The binder covers an exposed, aromatic-rich face of the β-sheet of cold shock protein CspA from Staphylococcus aureus, along with the charged loops at its rim.

Target sequence: MKQGTVKWFNAEKGFGFIEVEGENDVFVHFSAINQDGYKSLEEGQAVEFEVVEGDRGPQAANVVKL

Starting antibody Fv: VH: QVQLVQSGAEVKKPGSSVKVSCKASGGSIRKSFISWVRQAPGQGLEWMGWILNLYKLTNYAQKFQGRVIITADESSNTAYMELNSLKSEDTAVYYCAKENNEGLLKKKKKGNNYLEIWGQGTMVTVSS VL: DIVLTQTPLSLPVSLGDQASISCRSSQSLVLSDGYDSLHWYLQKPGQSPKLLIYKVSNRFSGVPDRFSGSGSGTDFTLKISRVEAEDLGVYFCSQYGYPIEITFGAGTKLELK

This is the structural model for those sequences.
Amino acid sequence: MKQGTVKWFNAEKGFGFIEVEGENDVFVHFSAINQDGYKSLEEGQAVEFEVVEGDRGPQAANVVKL
Amino acid sequence: QVQLVQSGAEVKKPGSSVKVSCKASGGSIRKSFISWVRQAPGQGLEWMGWILNLYKLTNYAQKFQGRVIITADESSNTAYMELNSLKSEDTAVYYCAKENNEGLLKKKKKGNNYLEIWGQGTMVTVSS
Amino acid sequence: DIVLTQTPLSLPVSLGDQASISCRSSQSLVLSDGYDSLHWYLQKPGQSPKLLIYKVSNRFSGVPDRFSGSGSGTDFTLKISRVEAEDLGVYFCSQYGYPIEITFGAGTKLELK
């Protein structure tokens, strides 16, 4: 599990990026957000997540807001 | 202003594939979402998917997942839509369309996802 | 999946009439930050669709002020205060939201009686 801060998230496109100190930004798709109802993130939101390999490289999975 | 010019009409047999091009002029498509929308004769509009070439990112409508491949070539400023395993039901006019706004520049929570600029359309006829 | 239901599907008018077109969403279109993603397009005969109104009520460049959009939540309306011949065609509403797909209404054909 990694921790990071949401750099930005576009709710209408359903994706964004998580900033991790000292590492490359991590892509996040809305389906990876562990939340009931409307799945979205806010800029500056602290999150915990796993990194998995996707078609375009590493991406977030099991994203939990902190 | 940006203009979108699509490749010419095509006639295809069932089971084959088609690849339609969409060339932009008057501005780069790199940071823009390019969508593909089709319209069967006498029918409404059906969104197929989009590409954002900046991140090599695509999103496909569930109906077309597995059959559609949307790509873009930044050097030629051209987007492409390929539809595989064609059926007679795929007979339609295929449009490309570009969203107008800074999209990513506004770090978006805001509803700026409208299709401002449309290509002229490409008729694809699938018949045996 | 979101379903956009337009009514009526056909709207016969005389020139100079007021016209009103409804678009109803199966789910609320309000985004997490309060912005609506409902847009209107006009497709004139033999042409590609063109943007008419974006974000519920904003007229696109060059669109006459006789066009107005309103609504919120699940119910949206496009009004034409005085129909002109150039307004004839098919009107589509669309939204882009949860889930992350663009959905169009079936269209409303504005035609002469």

Binder residues are marked HC (heavy chain) or LC (light chain), and unmarked residues belong to the target. Numbering runs sequentially along each chain, not by an antibody scheme. Every structure here is computed, and every outcome comes from comparing modelled interfaces rather than from measurement.

## Trial 1: HC 50 and 113

HC Trp50Asp/Asn113Asp is predicted to bind worse than the starting design, which remains the working design. HC Trp50 in CDR-H2 lies against Lys13 and Phe15, while HC Asn113 in CDR-H3 touches Lys13 and hydrogen-bonds to Glu12. The variant cannot be placed reliably, but losing a large ring and bringing negative charge toward Glu12 are both plausible costs.

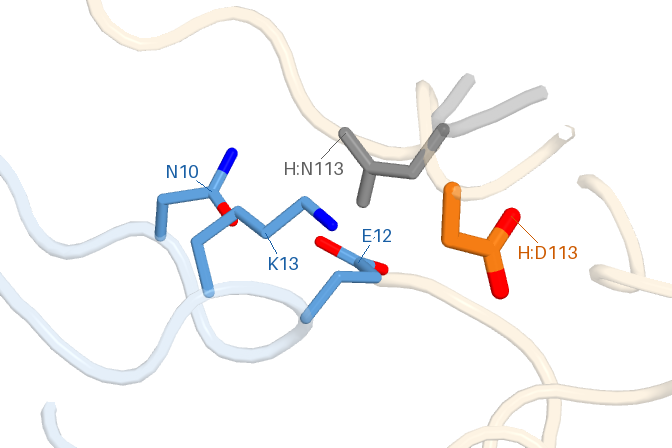
HC Asn113Asp near Glu12 and Lys13, with the old side chain gray, the new one orange and target residues blue. Throughout, dashed lines are the polar contacts of just the one model drawn; the description keeps to bonds found in a majority of the models.

## Trial 2: LC 100 and 102

LC Ile100Lys/Ile102Tyr, in CDR-L3, is strongly favored by the calculation and becomes the working design. LC Lys100 keeps isoleucine's contacts with Lys13, Gly14 and Phe30 and adds a hydrogen bond to Tyr38, as suits a long carbon chain with a polar tip. LC Tyr102 grazes Lys13, where isoleucine had no stable contact.

The binder also shifts: HC Leu52 replaces HC Trp50 against Phe15, HC Tyr55 leaves Trp8, and HC Asn113 stops packing against Lys13. The gain cannot be assigned to either mutation alone.

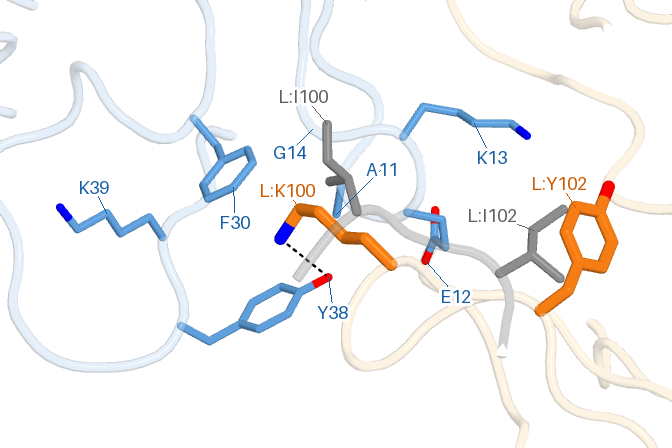
LC Ile100Lys/Ile102Tyr with Lys13, Gly14, Phe30 and Tyr38.

## Trial 3: HC 33 and 52

HC Phe33Trp/Leu52Phe is predicted to be harmful and is dropped. HC 33 in CDR-H1 still meets Lys13 and Phe15, HC 52 in CDR-H2 still meets Phe15, and HC Asn113 gains a hydrogen bond to Lys13. These contacts do not explain the decline; the larger side chains may crowd each other.

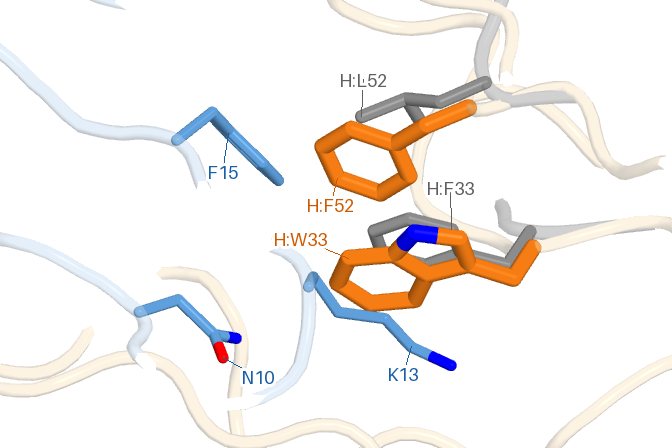
HC Phe33Trp/Leu52Phe beside Lys13 and Phe15.

## Trial 4: LC 96 and 97

With LC Tyr96Thr/Gly97Phe in CDR-L3, the antibody is predicted to bind much worse, so the working design stands. LC Tyr96 normally rests on Glu12 and Lys13 and hydrogen-bonds to the Glu12 backbone, while LC Gly97 only brushes Glu12. No dependable pose emerges. Threonine is probably too short to replace tyrosine, and phenylalanine may not fit next door.

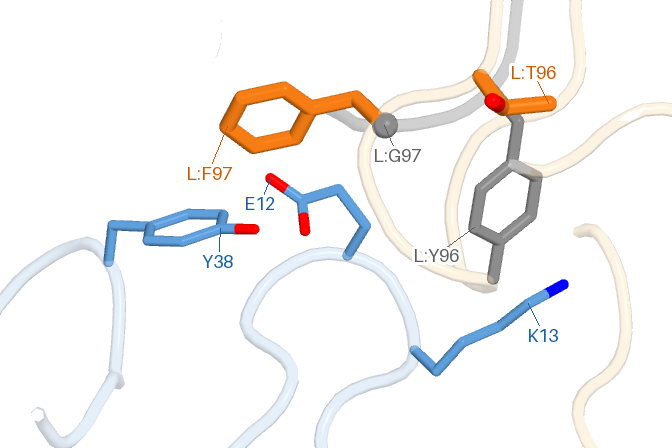
LC Tyr96Thr/Gly97Phe laid onto the earlier pose, with Glu12, Lys13 and Tyr38.

## Trial 5: LC 97

LC Gly97Pro is predicted to be harmless, but brings no gain and is not kept. Proline makes fuller contact with Glu12 and HC Asn113 hydrogen-bonds to Lys13, while LC Tyr98 loses Tyr38. These changes may offset one another, and the loop seems not to need glycine's flexibility.

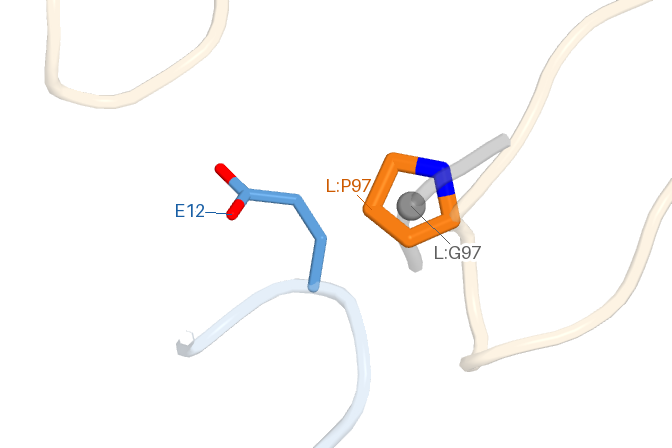
LC Gly97Pro next to Glu12.

## Trial 6: HC 57

The calculation strongly disfavors HC Leu57Pro in CDR-H2, and it is discarded. Proline still touches Phe15 and Phe27, as leucine does. However, HC Tyr55 loses Phe15 and LC Tyr96 loses its bond to the Glu12 backbone, suggesting that the rigid ring distorts the loop and unsettles the wider interface.

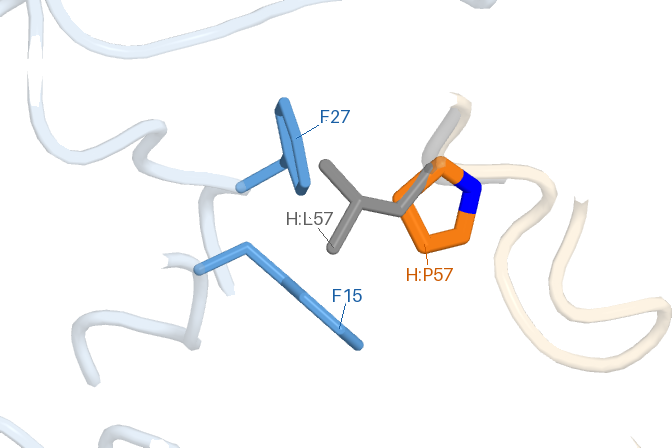
HC Leu57Pro with Phe15 and Phe27, the old binder laid onto the new pose.

## Trial 7: LC 98

LC Tyr98Leu in CDR-L3 is predicted to bind about equally well, and tyrosine stays. Its ring lies against Tyr38, whereas leucine finds no lasting partner. That aromatic pairing apparently contributes little.

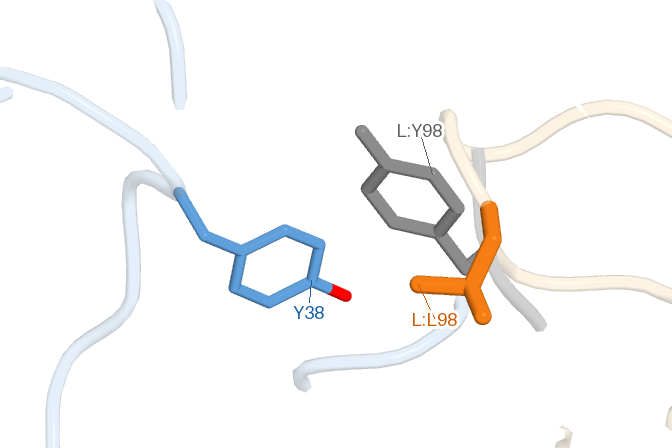
LC Tyr98Leu beside Tyr38.

## Trial 8: LC 100

LC Lys100Ala is disfavored by the calculation, so lysine is retained. Alanine only skims Glu12, giving up the packing on Lys13, Gly14 and Phe30 and the hydrogen bond to Tyr38. Reach seems to matter here, although this trial cannot separate the value of length from that of charge.

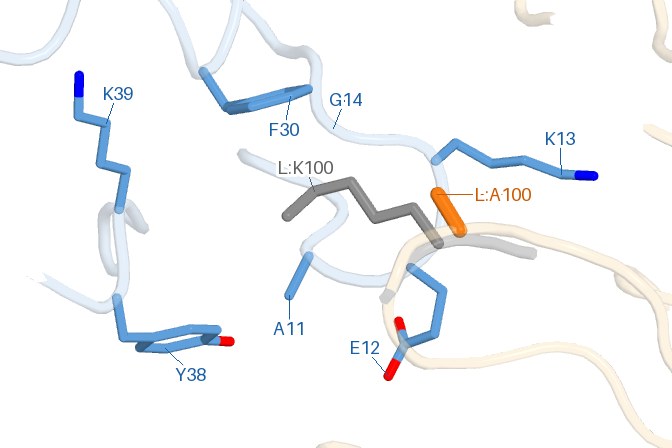
LC Lys100Ala with Glu12, Lys13, Gly14, Phe30 and Tyr38.

## Trial 9: HC 55 and 57

HC Tyr55Gly/Leu57Val in CDR-H2 is predicted to be very harmful and is set aside. Glycine preserves the backbone hydrogen bond to Arg56 but loses tyrosine's packing on Phe15, Phe17 and Phe27. Valine keeps leucine's partners, Phe15 and Phe27. HC Trp50 regains Phe15, and LC Asp33 comes near the like-charged Glu12. Uncovering the aromatic patch is a plausible cost, though the two mutations are not separated.

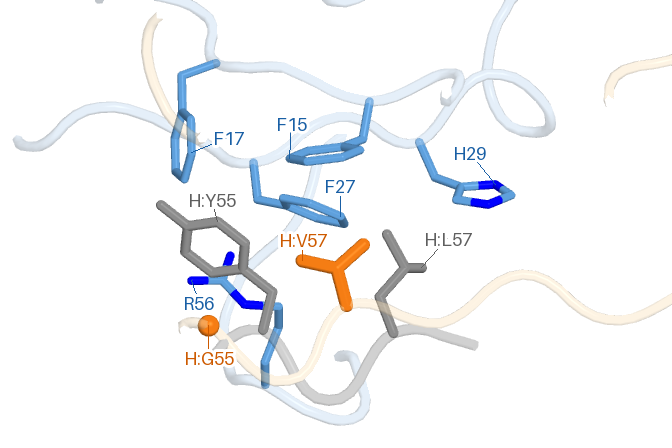
HC Tyr55Gly/Leu57Val with Phe15, Phe17, Phe27 and Arg56.

## Trial 10: HC 55 and LC 97

The variant HC Tyr55Phe/LC Gly97Ser is predicted to bind worse and is not adopted. HC Phe55 holds Phe15 and Phe17 but loses Phe27 and the backbone bond to Arg56, and LC Ser97 has no consistent contact. LC Leu31 comes off Glu12, and LC Tyr96 loses its hydrogen bond there. A salt bridge gained between HC Lys107 and Glu43 apparently fails to compensate. Either mutation could be responsible.

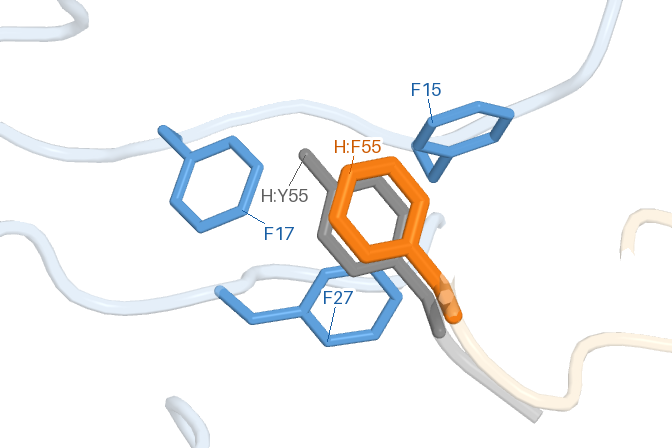
HC Tyr55Phe over Phe15, Phe17 and Phe27.

## Trial 11: LC 31

LC Leu31Arg in CDR-L1 is neither favored nor disfavored by the calculation, leaving the working design unchanged. Leucine sits against Glu12, while arginine scarcely reaches it and forms no salt bridge. An opposite charge nearby does not guarantee pairing.

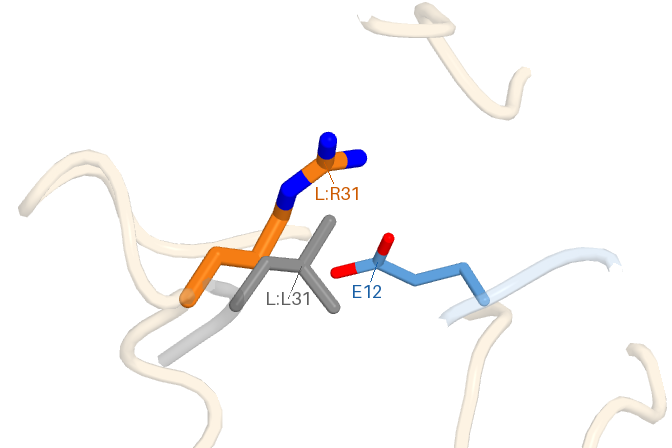
LC Leu31Arg near Glu12.

## Trial 12: HC 111

HC Gly111Phe in CDR-H3 is predicted to be helpful and joins the working design. Glycine has no stable contact, but the new ring settles against Asn10, Lys13 and Phe15, and HC Leu57 picks up His29. Phenylalanine probably fills unused space, covering both an aromatic ring and the carbon stem of a lysine.

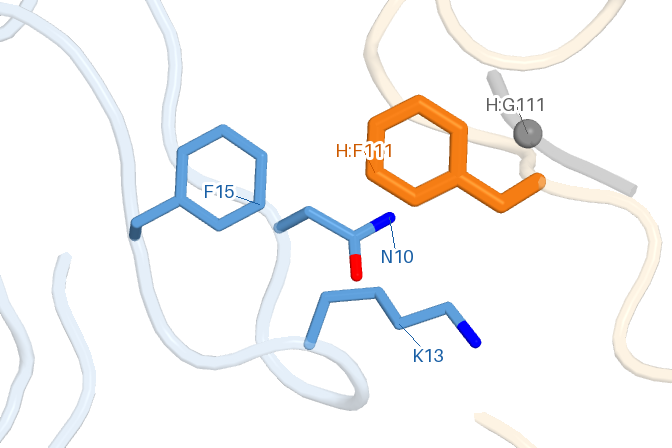
HC Gly111Phe with Asn10, Lys13 and Phe15.

## Trial 13: HC 33 and 55

HC Phe33Tyr/Tyr55Arg is heavily disfavored by the calculation and goes no further. The original rings cover Lys13 and Phe15 from HC 33, and Phe15, Phe17 and Phe27 from HC 55. The variant's pose is too uncertain to read. A hydroxyl and a charge may suit this nonpolar patch poorly, and arginine could also repel Arg56.

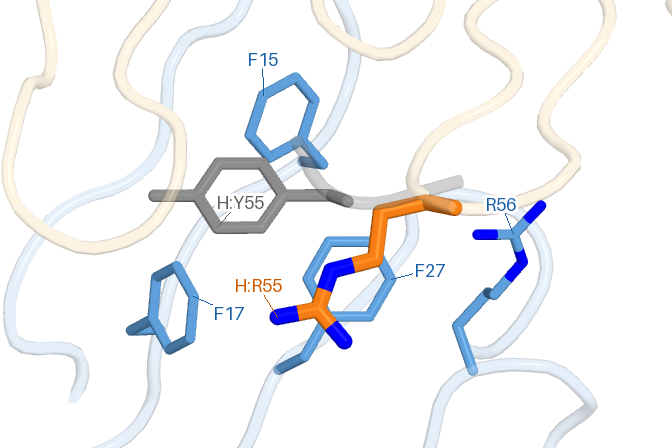
HC Tyr55Arg with Phe15, Phe17, Phe27 and Arg56.

## Trial 14: LC 31

The predicted effect of LC Leu31Thr is neutral, and leucine remains. The smaller, more polar threonine touches Glu12 just as leucine does. Together with the arginine variant, this suggests a tolerant position.

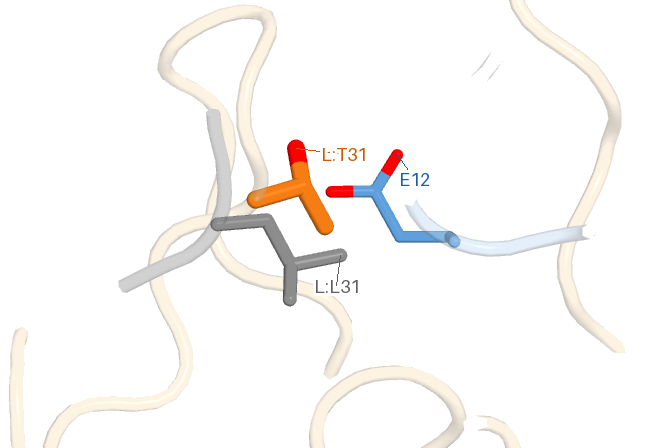
LC Leu31Thr against Glu12.

## Trial 15: LC 96

LC Tyr96Phe is predicted to bind worse, so tyrosine is kept. The ring still lies on Glu12 and Lys13, but the hydrogen bond to the Glu12 backbone disappears, as does the one between HC Tyr55 and Arg56. Since only a hydroxyl is removed, that group likely helps hold the binder in position.

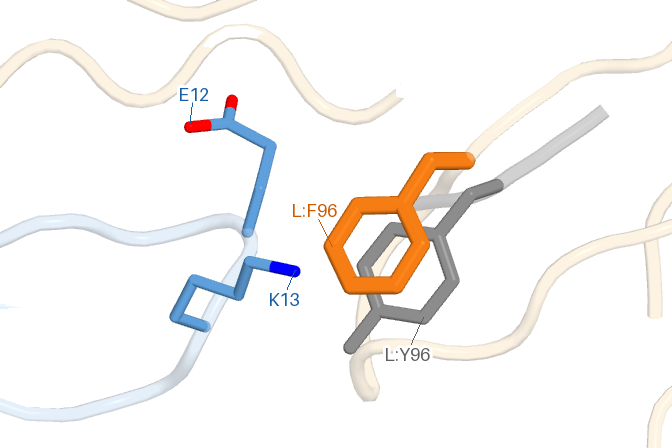
LC Tyr96Phe with Glu12 and Lys13.

## Trial 16: HC 111 and LC 97

The calculation disfavors HC Phe111His/LC Gly97Asp by a wide margin, and neither mutation is carried forward. HC His111 trades packing on Asn10, Lys13 and Phe15 for hydrogen bonds to Glu12. LC Asp97 loses glycine's light touch on Glu12 and Tyr38.

The pose moves, taking HC Tyr55 off Phe27 and onto Trp8, HC Leu57 off His29, and LC Leu31 off Glu12. Lost nonpolar packing and an acid near Glu12 may both contribute.

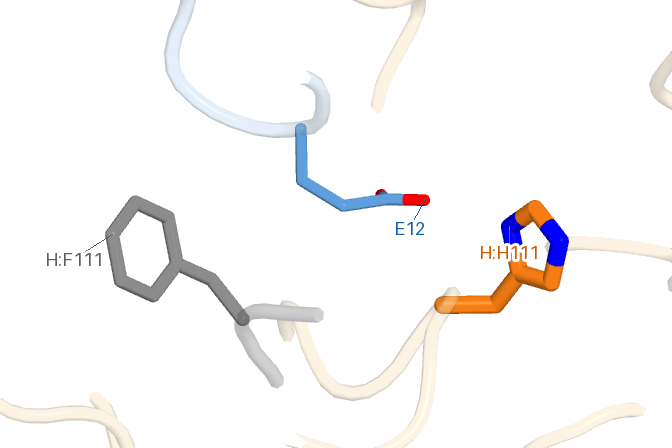
HC Phe111His with Glu12, the old binder laid onto the new pose.

## Trial 17: LC 31 and 100

LC Leu31Ile/Lys100Arg is predicted to bind better and becomes the working design. LC Ile31 keeps leucine's contact with Glu12. LC Arg100 retains lysine's packing on Gly14 and Phe30 and its hydrogen bond to Tyr38, then adds packing on Glu12 and Tyr38 and hydrogen bonds to the backbones of Ala11 and Lys39. Its broad guanidinium group can donate in several directions, which fits these additions, but neither mutation is tested alone.

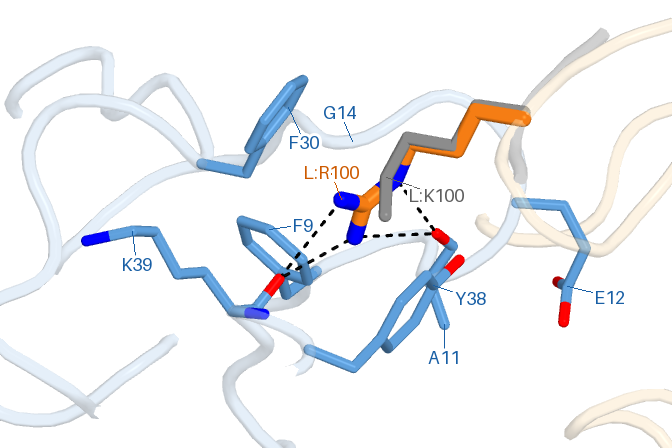
LC Lys100Arg with Ala11, Glu12, Gly14, Phe30, Tyr38 and Lys39.

## What the target wants

The best design carries HC Gly111Phe and LC Leu31Ile/Ile100Arg/Ile102Tyr. It has a confidently modelled interface and is predicted to bind far better than the starting design.

Final sequence: VH: QVQLVQSGAEVKKPGSSVKVSCKASGGSIRKSFISWVRQAPGQGLEWMGWILNLYKLTNYAQKFQGRVIITADESSNTAYMELNSLKSEDTAVYYCAKENNEGLLKKKKKFNNYLEIWGQGTMVTVSS VL: DIVLTQTPLSLPVSLGDQASISCRSSQSLVISDGYDSLHWYLQKPGQSPKLLIYKVSNRFSGVPDRFSGSGSGTDFTLKISRVEAEDLGVYFCSQYGYPREYTFGAGTKLELK

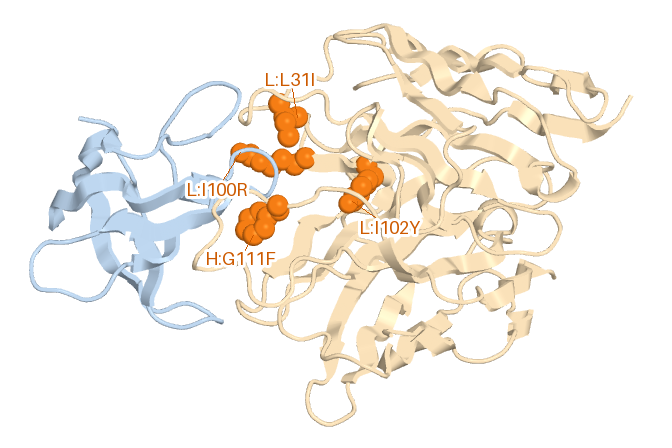
The final complex, with the target pale blue, the binder pale orange and side chains that differ from the start as orange spheres.

The predictions favor aromatic and nonpolar cover for Phe15, Phe17 and Phe27, supplied by HC Phe33, HC Leu52, HC Tyr55 and HC Leu57. They also favor phenylalanine at HC 111, which in the final model spans Trp8, Asn10, Lys13 and Phe15.

At the rim, they favor side chains that both pack and donate hydrogen bonds: tyrosine at LC 96 for the Glu12 backbone, and a long basic residue at LC 100 reaching Phe30 and Tyr38. Salt bridges from HC Glu99 to Lys13 and HC Lys109 to Glu43 are present but untested. LC 31 and LC 98 appear more forgiving.

The calculations argue against proline at HC 57, shortening LC 100 to alanine and removing the LC Tyr96 hydroxyl. Less certainly, because the evidence comes from paired mutations, they argue against enlarging HC 33 and HC 52 together, replacing HC Tyr55, making HC 111 polar and adding acids near Glu12.